# Mutating an antibody Fv against a Bacteroidota ABM domain

A methionine on a strand of the target, an ABM domain-containing protein from Bacteroidota, offers its flexible, nonpolar side chain to both CDR-H1 and CDR-H2 of an antibody Fv. All structures and binding effects described here are predicted by computation, and none is measured at the bench.

Target sequence: METQTFMLLAEVTVLPEHLAEITALAKATLIPTLREPGCEIFVQTAKQDDPNTLIFFEVFSSEAANQLHLDAPYTQAFFAGVQGKLAQKPTMTLLHHL

Starting Fv: VH: EVQLQQSGPVLVKPGASVKISCKASGYYMIFYSMHWVRQSNGKSLEWIGRIFSLTGGTSYKHNFKDKASLTVDKSSSTAYMELHSLTSEDSAVYYCARSNDNYWGQGTTLTVSS VL: QAVVTQESALTTSPGETVTLTCRSSTGADDDGDEFNWVQEKPDHLFTGLIAGTPKRLPGVPARFSGSLIGDKAALTITGAQTEDEAIYFCALVFETTTVFGGGTKLTVL

A model of the two together, with the target as the first chain:
């Protein structure tokens, strides 16, 4: 059975006074996420022209694999840590392969 | 602060359907899933299912697959559970609960009576 | 399908340490297994206490702690108080599913 990969672009804009803290929380997710059996791509970046805006490009083997990642304790620590510290609502854009 | 506000009590006849709402505030709904649980007169808890708010993806306990339908309206931050083909055995208090942090709604009493 | 078993009832006294346990029929050593603890007080008041086995939730008194002891999850109340009289549910969280135990009625006399 061919599974459908689950691909998304997440955007999180951090209040400047919290950037260092939130960046550290994001970095803490990198190695554990890459070790997930269902993680195919996980890249953490920031906009060059607005370094307070973090951009995550993520590919998981399935929607279920993404759900496991979102439930993971390191991911949940990041979600809890950003509460009240963002300049705007975060977005997640679902993507297709071309 | 995190709040889950559920719709009010419902009295229906056997065979009806009902839709229970759970309005979330104080957090970003797309980061979490919403669970639905019921408590019957015997004080037991039964997990009904879970919906992942970002995608609408669902997972149900096997005996609720044909009984419950879970949806989310992301624009209003509201989760819904529709219950179908109700019988008196479905009379219970129904709760929504956010994943991992275990915040609970206040409960919705459903009474199914002929 | 997993079955989660809890003591049906326990009795303690104010100031005592009491431990509630929770055992899964499929074992506790699966990497995906996490245990949550929820308190039910009168009038259907549900409060999350513990998520992800050891993590105490915000606002929960420090006397509550969660742990794994062998193949069981444990909720320990160190210095029980009369307001801790409640029903305590354990929940096994595995992947996309959750299984509740039958609940433990804690009496504080």
């Amino acid at each position: 059975m061919e599974t459908q990969t689950f691909m998304l672009l997440a955007e999180v804009t951090v209040l400047p006074e919290h950037l260092a803290e939130i960046t550290a929380l994001a970095k803490a997710t990198l190695i554990p996420t890459l070790r997930e059996p269902g993680c195919e791509i996980f890249v953490q970046t920031a906009k060059q022209d607005d370094p307070n805006t973090l951009i995550f490009f993520e590919v998981f083997s399935s929607e279920a694999a993404n759900q496991l990642h979102l439930d993971a304790p390191y991911t949940q620590a990041f979600f809890a840590g950003v509460q009240g510290k963002l300049a705007q609502k975060p977005t997640m854009t679902l993507l297709h392969h071309l | 602060e995190v709040q889950l506000q559920q719709s009010g009590p419902v009295l229906v006849k056997p065979g009806a359907s009902v839709k229970i709402s759970c309005k979330a505030s104080g957090y970003y709904m797309i980061f979490y899933s919403m669970h639905w649980v019921r408590q019957s007169n015997g004080k037991s808890l039964e997990w009904i299912g879970r919906i992942f708010s970002l995608t609408g993806g669902t997972s149900y306990k096997h005996n609720f697959k044909d009984k419950a339908s879970l949806t989310v309206d992301k624009s209003s931050s509201t989760a819904y559970m529709e219950l179908h083909s109700l019988t008196s055995e479905d009379s219970a208090v129904y709760y929504c609960a956010r994943s991992n942090d275990n915040y609970w709604g206040q409960g919705t009493t459903l009474t199914v009576s002929s | 399908q997993a079955v989660v078993t809890q003591e049906s009832a326990l009795t303690t006294s104010p100031g005592e340490t009491v431990t509630l346990t929770c055992r899964s029929s499929t074992g506790a050593d699966d990497d995906g297994d996490e245990f949550n603890w929820v308190q039910e007080k009168p009038d259907h008041l549900f409060t999350g206490l513990i998520a992800g086995t050891p993590k105490r939730l915000p606002g929960v008194p420090a006397r509550f702690s969660g742990s794994l002891i062998g193949d069981k999850a444990a909720l320990t109340i160190t210095g029980a108080q009369t307001e801790d009289e409640a029903i305590y549910f354990c929940a096994l969280v595995f992947e996309t599913t959750t299984v509740f135990g039958g609940g433990t009625k804690l009496t504080v006399l």

Numbering is sequential along each chain, and antibody residues are marked VH or VL. The methionine is target Met92, which forms a hydrophobic patch with Phe79 and Pro90. VH Tyr28, Ile30, Phe31, Tyr32 and Leu54 gather around this patch, while the VH Gly26 backbone hydrogen-bonds to target Gln83. Along a more polar, helical stretch, VH Phe52 rests against target Gln67 and Leu70, VH Arg50 forms a salt bridge with target Asp71, and VH Thr55 hydrogen-bonds to target Glu63.

Each mutant is built from and compared with the reference, the best design so far.

## VH Y28L and VH F52M

Combining Y28L in CDR-H1 with F52M in CDR-H2 gives a mutant that greatly underperforms the starting design in silico. In the reference, VH Tyr28 lies against target Leu86, Lys89 and Pro90, and VH Phe52 against Gln67 and Leu70. With both rings removed, the Fv cannot be placed reliably, so there are no new contacts to read, and this mutant cannot apportion the blame.

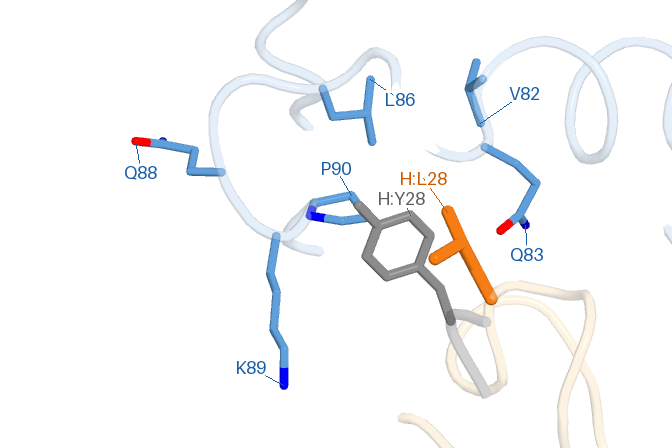
VH Y28L is shown near target Leu86, Lys89 and Pro90, with the old side chain gray, the new one orange and target residues blue. Each close-up shows one of several predicted models, with close polar atoms joined by dashes; some don't hold up in repeat predictions, and the text doesn't count them.

## VH F52W

F52W outperforms the reference in silico. The larger indole keeps the contact with target Gln67 but gives up Leu70, and VH Asn100 in CDR-H3 gains a hydrogen bond to target Gln76. Tryptophan may suit the glutamine's flat amide, or may seat the loops differently. The mutation is carried forward.

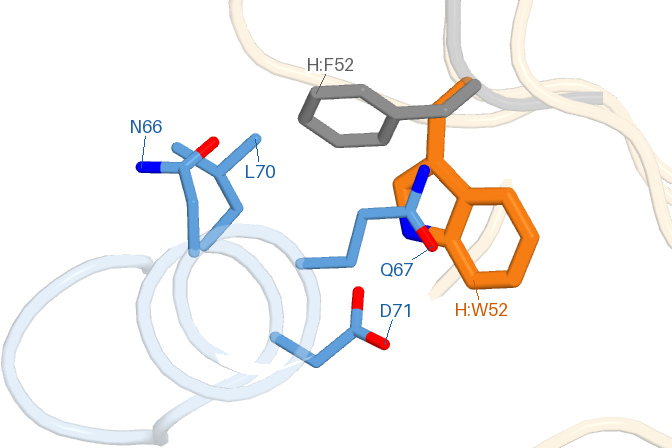
VH F52W is shown with target Asn66, Gln67, Leu70 and Asp71.

## VH S99T and VL E95V

With S99T in CDR-H3 and E95V in CDR-L3, the mutant roughly matches the reference in silico. Neither serine nor threonine at VH 99 engages the target consistently, and VL Val95 touches target Leu68 as the glutamate does. The hydrogen bond from VH Asn100 to target Gln76 disappears, suggesting that it is not decisive. Neither mutation is kept.

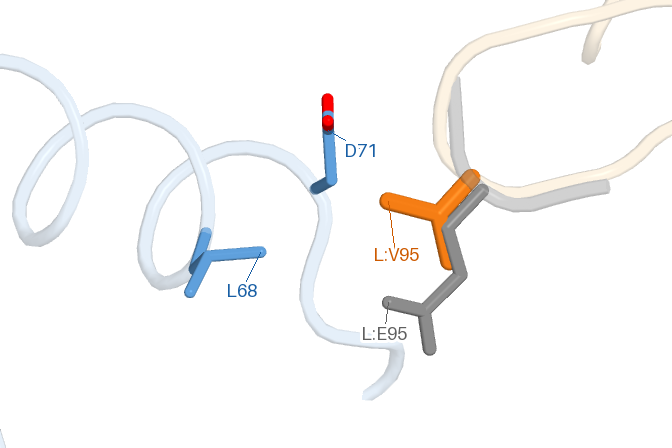
VL E95V appears beside target Leu68 and Asp71, with the old binder overlaid on the new pose.

## VH Y28F and VH F31W

The CDR-H1 pair Y28F and F31W underperforms in silico. VH Phe28 retains target Leu86 and Pro90 and adds Lys89, while VH Trp31 meets the same partners as the phenylalanine: target Phe79, Val82, Pro90 and Met92. The VH Gly26 backbone loses its hydrogen bond to target Gln83, so the loop may shift, though either mutation could be responsible.

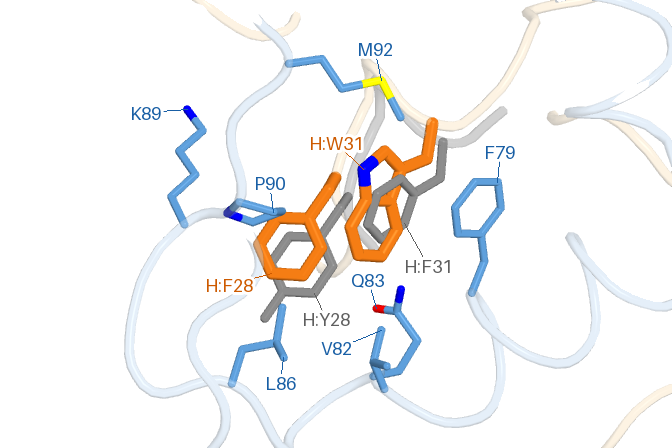
VH Y28F and F31W are drawn among target Phe79, Val82, Leu86, Pro90 and Met92.

## VH S33T and VH L54N

Together, S33T in CDR-H1 and L54N in CDR-H2 underperform the reference in silico. VH Thr33 grazes target Gln67, where serine has no lasting contact. VH Asn54 stays against target Met92, but a polar amide is probably a poorer partner for methionine than leucine is. Elsewhere, VH Tyr28 gains target Val82, VH Asn100 loses its bond to Gln76, and VL Glu95 leaves Leu68. The effects of the two mutations cannot be separated.

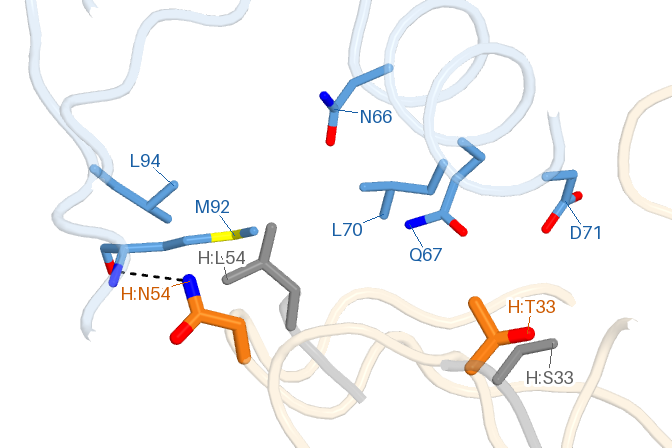
VH S33T and L54N are shown with target Gln67, Leu70 and Met92.

## VH F31W

On its own, F31W underperforms in silico. Either ring contacts target Phe79, Val82, Pro90 and Met92, and VH Trp52 even gains a hydrogen bond to target Gln67. The contacts do not explain the decline. One possibility is that this hydrophobic patch accommodates a phenyl ring more comfortably than a bulkier indole.

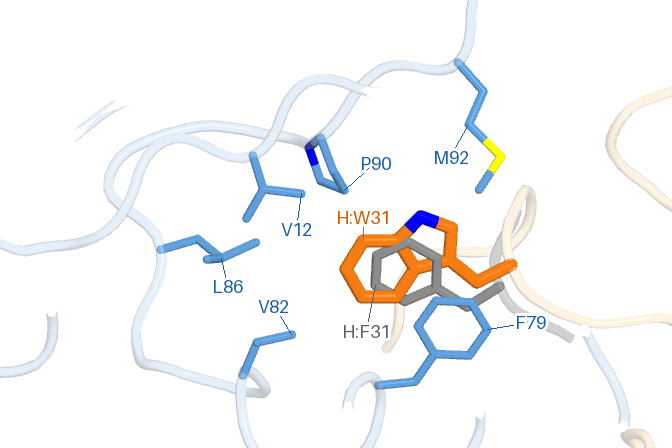
VH F31W is drawn with target Phe79, Val82, Pro90 and Met92.

## VH L54R

In silico, L54R underperforms by a wide margin. Arginine keeps the leucine's contact with target Met92 and extends to Leu70, but VH Phe31 loses Met92 and VH Asn100 loses its hydrogen bond to target Gln76. A long, charged side chain seems to disturb this nonpolar cluster. The asparagine mutant is also consistent with a hydrophobic preference at VH 54.

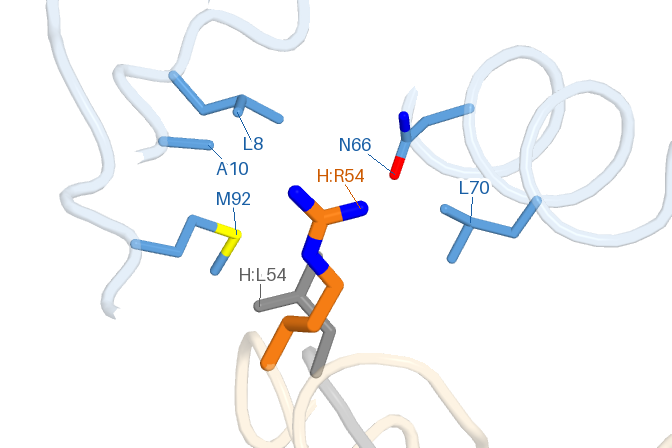
VH L54R appears with target Leu8, Leu70 and Met92.

## VH G57S and VL V93Q

The mutant carrying G57S in CDR-H2 and V93Q in CDR-L3 strongly outperforms the reference in silico. VH Gly57 only brushes target Glu63 and Gln67, whereas serine hydrogen-bonds to Glu63, whose carboxylate is a natural acceptor for a hydroxyl. VL Gln93 makes faint contact with target Asp71, where valine has no regular partner. This comparison alone cannot divide the credit. Both mutations join VH F52W in the new reference.

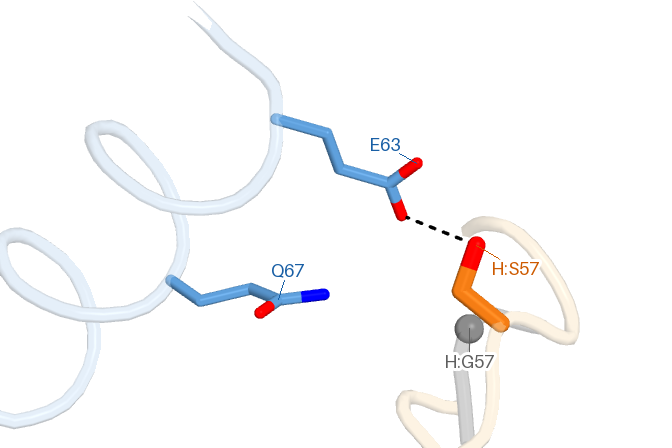
VH G57S is shown beside target Glu63 and Gln67.

## VH S57G

The reversion S57G, which leaves VL Gln93 in place, underperforms in silico. The hydrogen bond to target Glu63 gives way to glancing contact with Glu63 and Gln67. This isolates a contribution from the serine, which stays. The loss is smaller than the pair's gain, leaving room for a contribution from VL Gln93 without establishing one.

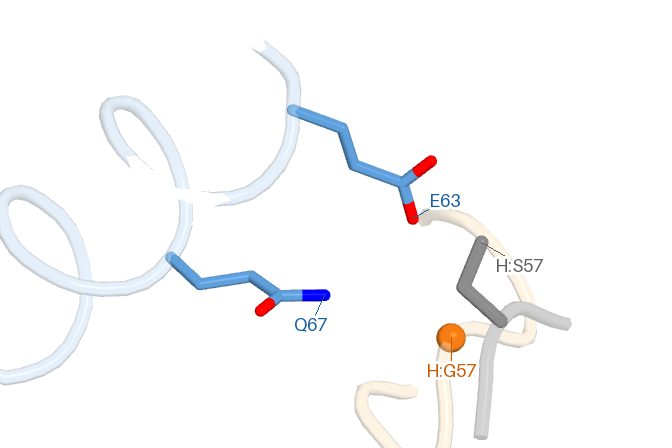
VH S57G is shown beside target Glu63 and Gln67.

## VH F31W and VL E95V

Pairing F31W with E95V yields a mutant that underperforms in silico. VH Trp31 adds target Val82 to Phe79, Pro90 and Met92. VL Val95 settles against target Gln67 and Leu68, where glutamate only skims Leu68. However, VH Ile30 loses target Pro90. The tryptophan is the likelier cause, given its result alone, and touching more residues evidently does not guarantee a better prediction.

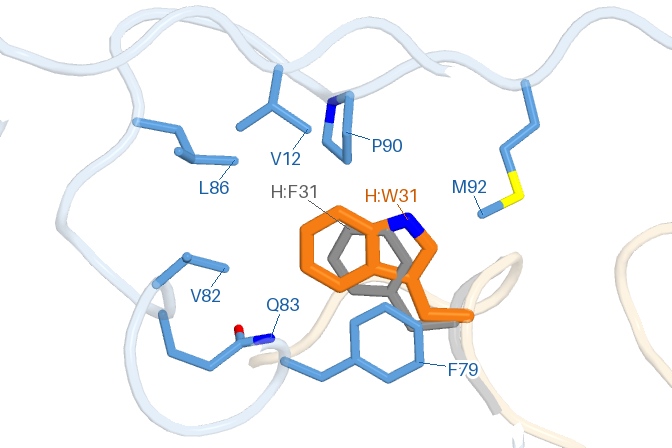
VH F31W appears among target Phe79, Val82, Pro90 and Met92.

## VH R50H

R50H in CDR-H2 underperforms severely in silico. The salt bridge to target Asp71 vanishes, and histidine, shorter and mostly neutral, finds no stable contact. VH Trp52 picks up target Asn66 and Leu70, while VH Tyr28 loses Gln83. The added packing apparently cannot replace the charge pair.

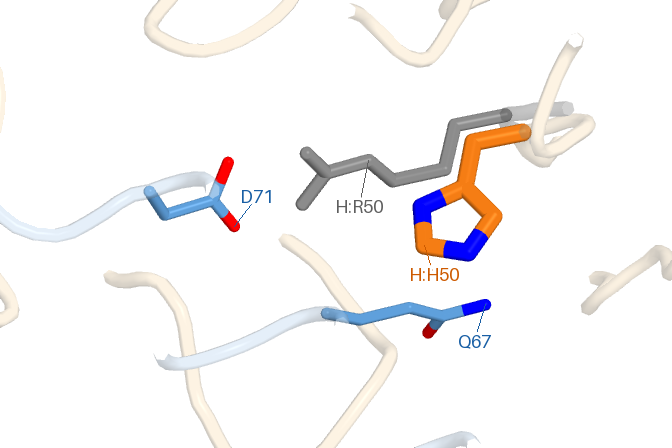
VH R50H is drawn with target Gln67 and Asp71.

## VH S57Q

With S57Q, the Fv underperforms the reference in silico. Glutamine lies against target Glu63 but does not reproduce the serine's hydrogen bond. Taken with the glycine result, this suggests that the position needs a donor of suitable reach, and that polarity alone is insufficient.

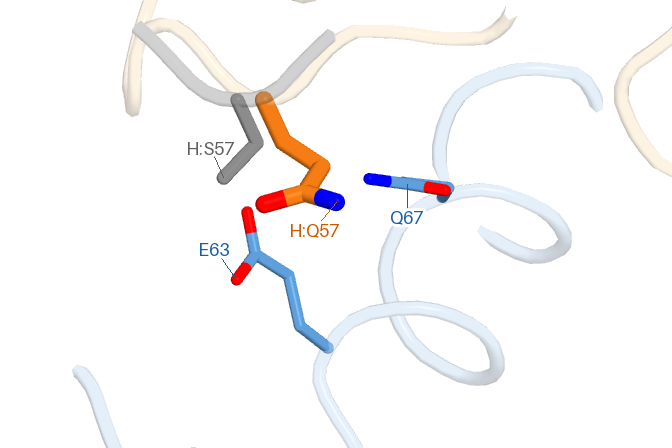
VH S57Q is shown beside target Glu63 and Gln67.

## VH Y28L

Y28L alone underperforms heavily in silico. VH Tyr28 spans target Gln83, Leu86 and Pro90, whereas the leucine mutant yields no trustworthy arrangement of the complex. Hydrophobicity by itself appears inadequate against this target loop. This mutation could also account for the earlier result with VH F52M, whose own effect remains unknown.

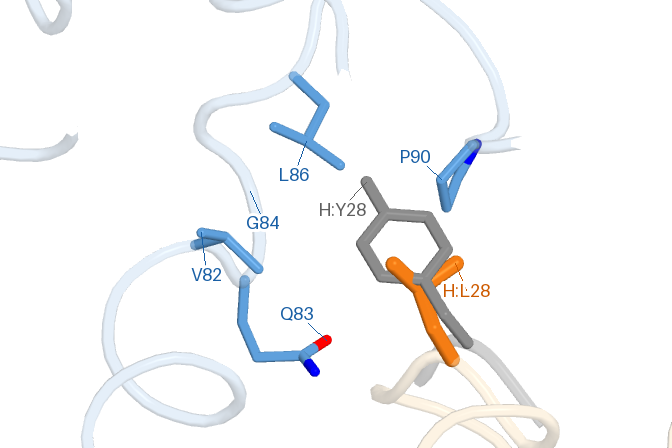
VH Y28L appears with target Gln83, Leu86 and Pro90.

## VH Y28T

The Y28T mutant sharply underperforms the reference in silico. Threonine retains target Pro90 but loses Gln83 and Leu86, and VH Ile30 also slips off Pro90. A hydroxyl on a short side chain does not substitute for tyrosine. As with leucine, the missing feature is probably the broad aromatic ring.

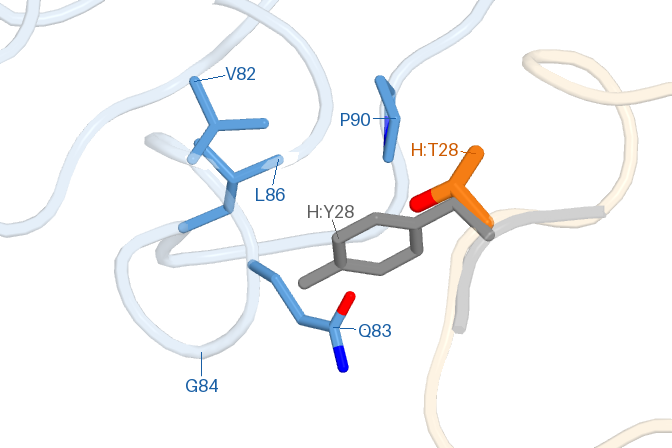
VH Y28T appears with target Gln83, Leu86 and Pro90.

## VH I30K

I30K in CDR-H1 underperforms by a large margin in silico. Isoleucine nestles against target Pro90, Thr91 and Met92, and lysine trades that packing for a hydrogen bond to the Pro90 backbone. The bond probably cannot repay the lost nonpolar contact and the cost of bringing a charge near the hydrophobic patch.

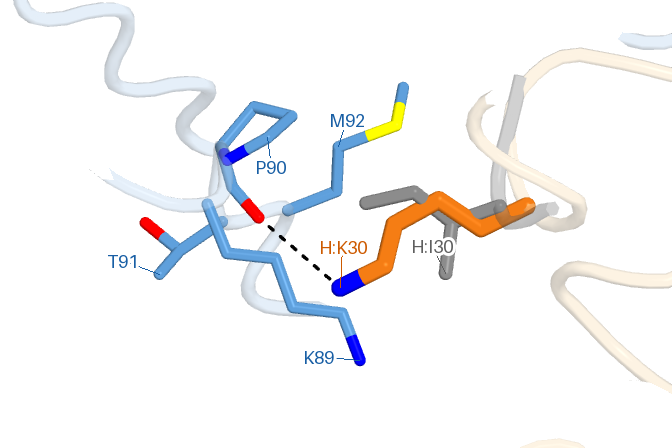
VH I30K is drawn with target Lys89, Pro90, Thr91 and Met92.

## Final design: VH F52W, VH G57S and VL V93Q

The best design carries these three mutations. It far outperforms the starting Fv in silico, and its interface is predicted with confidence.

Final Fv: VH: EVQLQQSGPVLVKPGASVKISCKASGYYMIFYSMHWVRQSNGKSLEWIGRIWSLTGSTSYKHNFKDKASLTVDKSSSTAYMELHSLTSEDSAVYYCARSNDNYWGQGTTLTVSS VL: QAVVTQESALTTSPGETVTLTCRSSTGADDDGDEFNWVQEKPDHLFTGLIAGTPKRLPGVPARFSGSLIGDKAALTITGAQTEDEAIYFCALQFETTTVFGGGTKLTVL

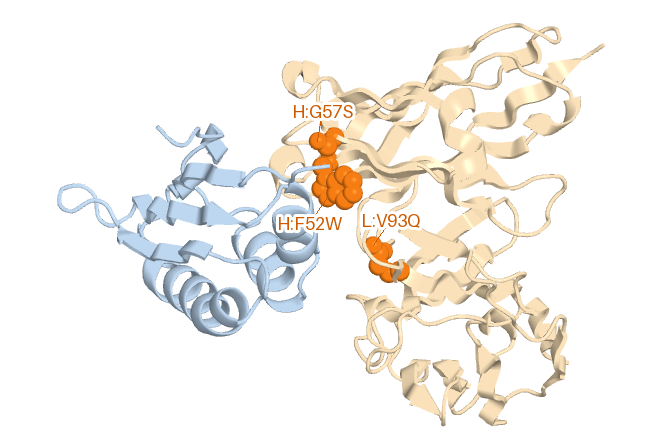
The final complex shows the target in pale blue, the Fv in pale orange and the side chains that differ from the start as orange spheres.

## What this target wants from a binder

The predictions favor an interface carried by CDR-H1 and CDR-H2, with nonpolar side chains covering the hydrophobic patch. That means tyrosine at VH 28 across target Gln83, Leu86 and Pro90, isoleucine at VH 30 along Pro90 to Met92, phenylalanine at VH 31 against Phe79, Pro90 and Met92, and leucine at VH 54 on Met92.

On the polar side, they favor arginine at VH 50 paired with target Asp71, tryptophan at VH 52 against Gln67, and serine at VH 57, which joins VH Thr55 in hydrogen-bonding to Glu63. VL Gln93 belongs to the best design, but its individual value is uncertain.

The predictions argue against charges at VH 30 or 54, removing the ring at VH 28, enlarging the ring at VH 31, and any replacement at VH 50 or 57 that gives up the bond to its target carboxylate.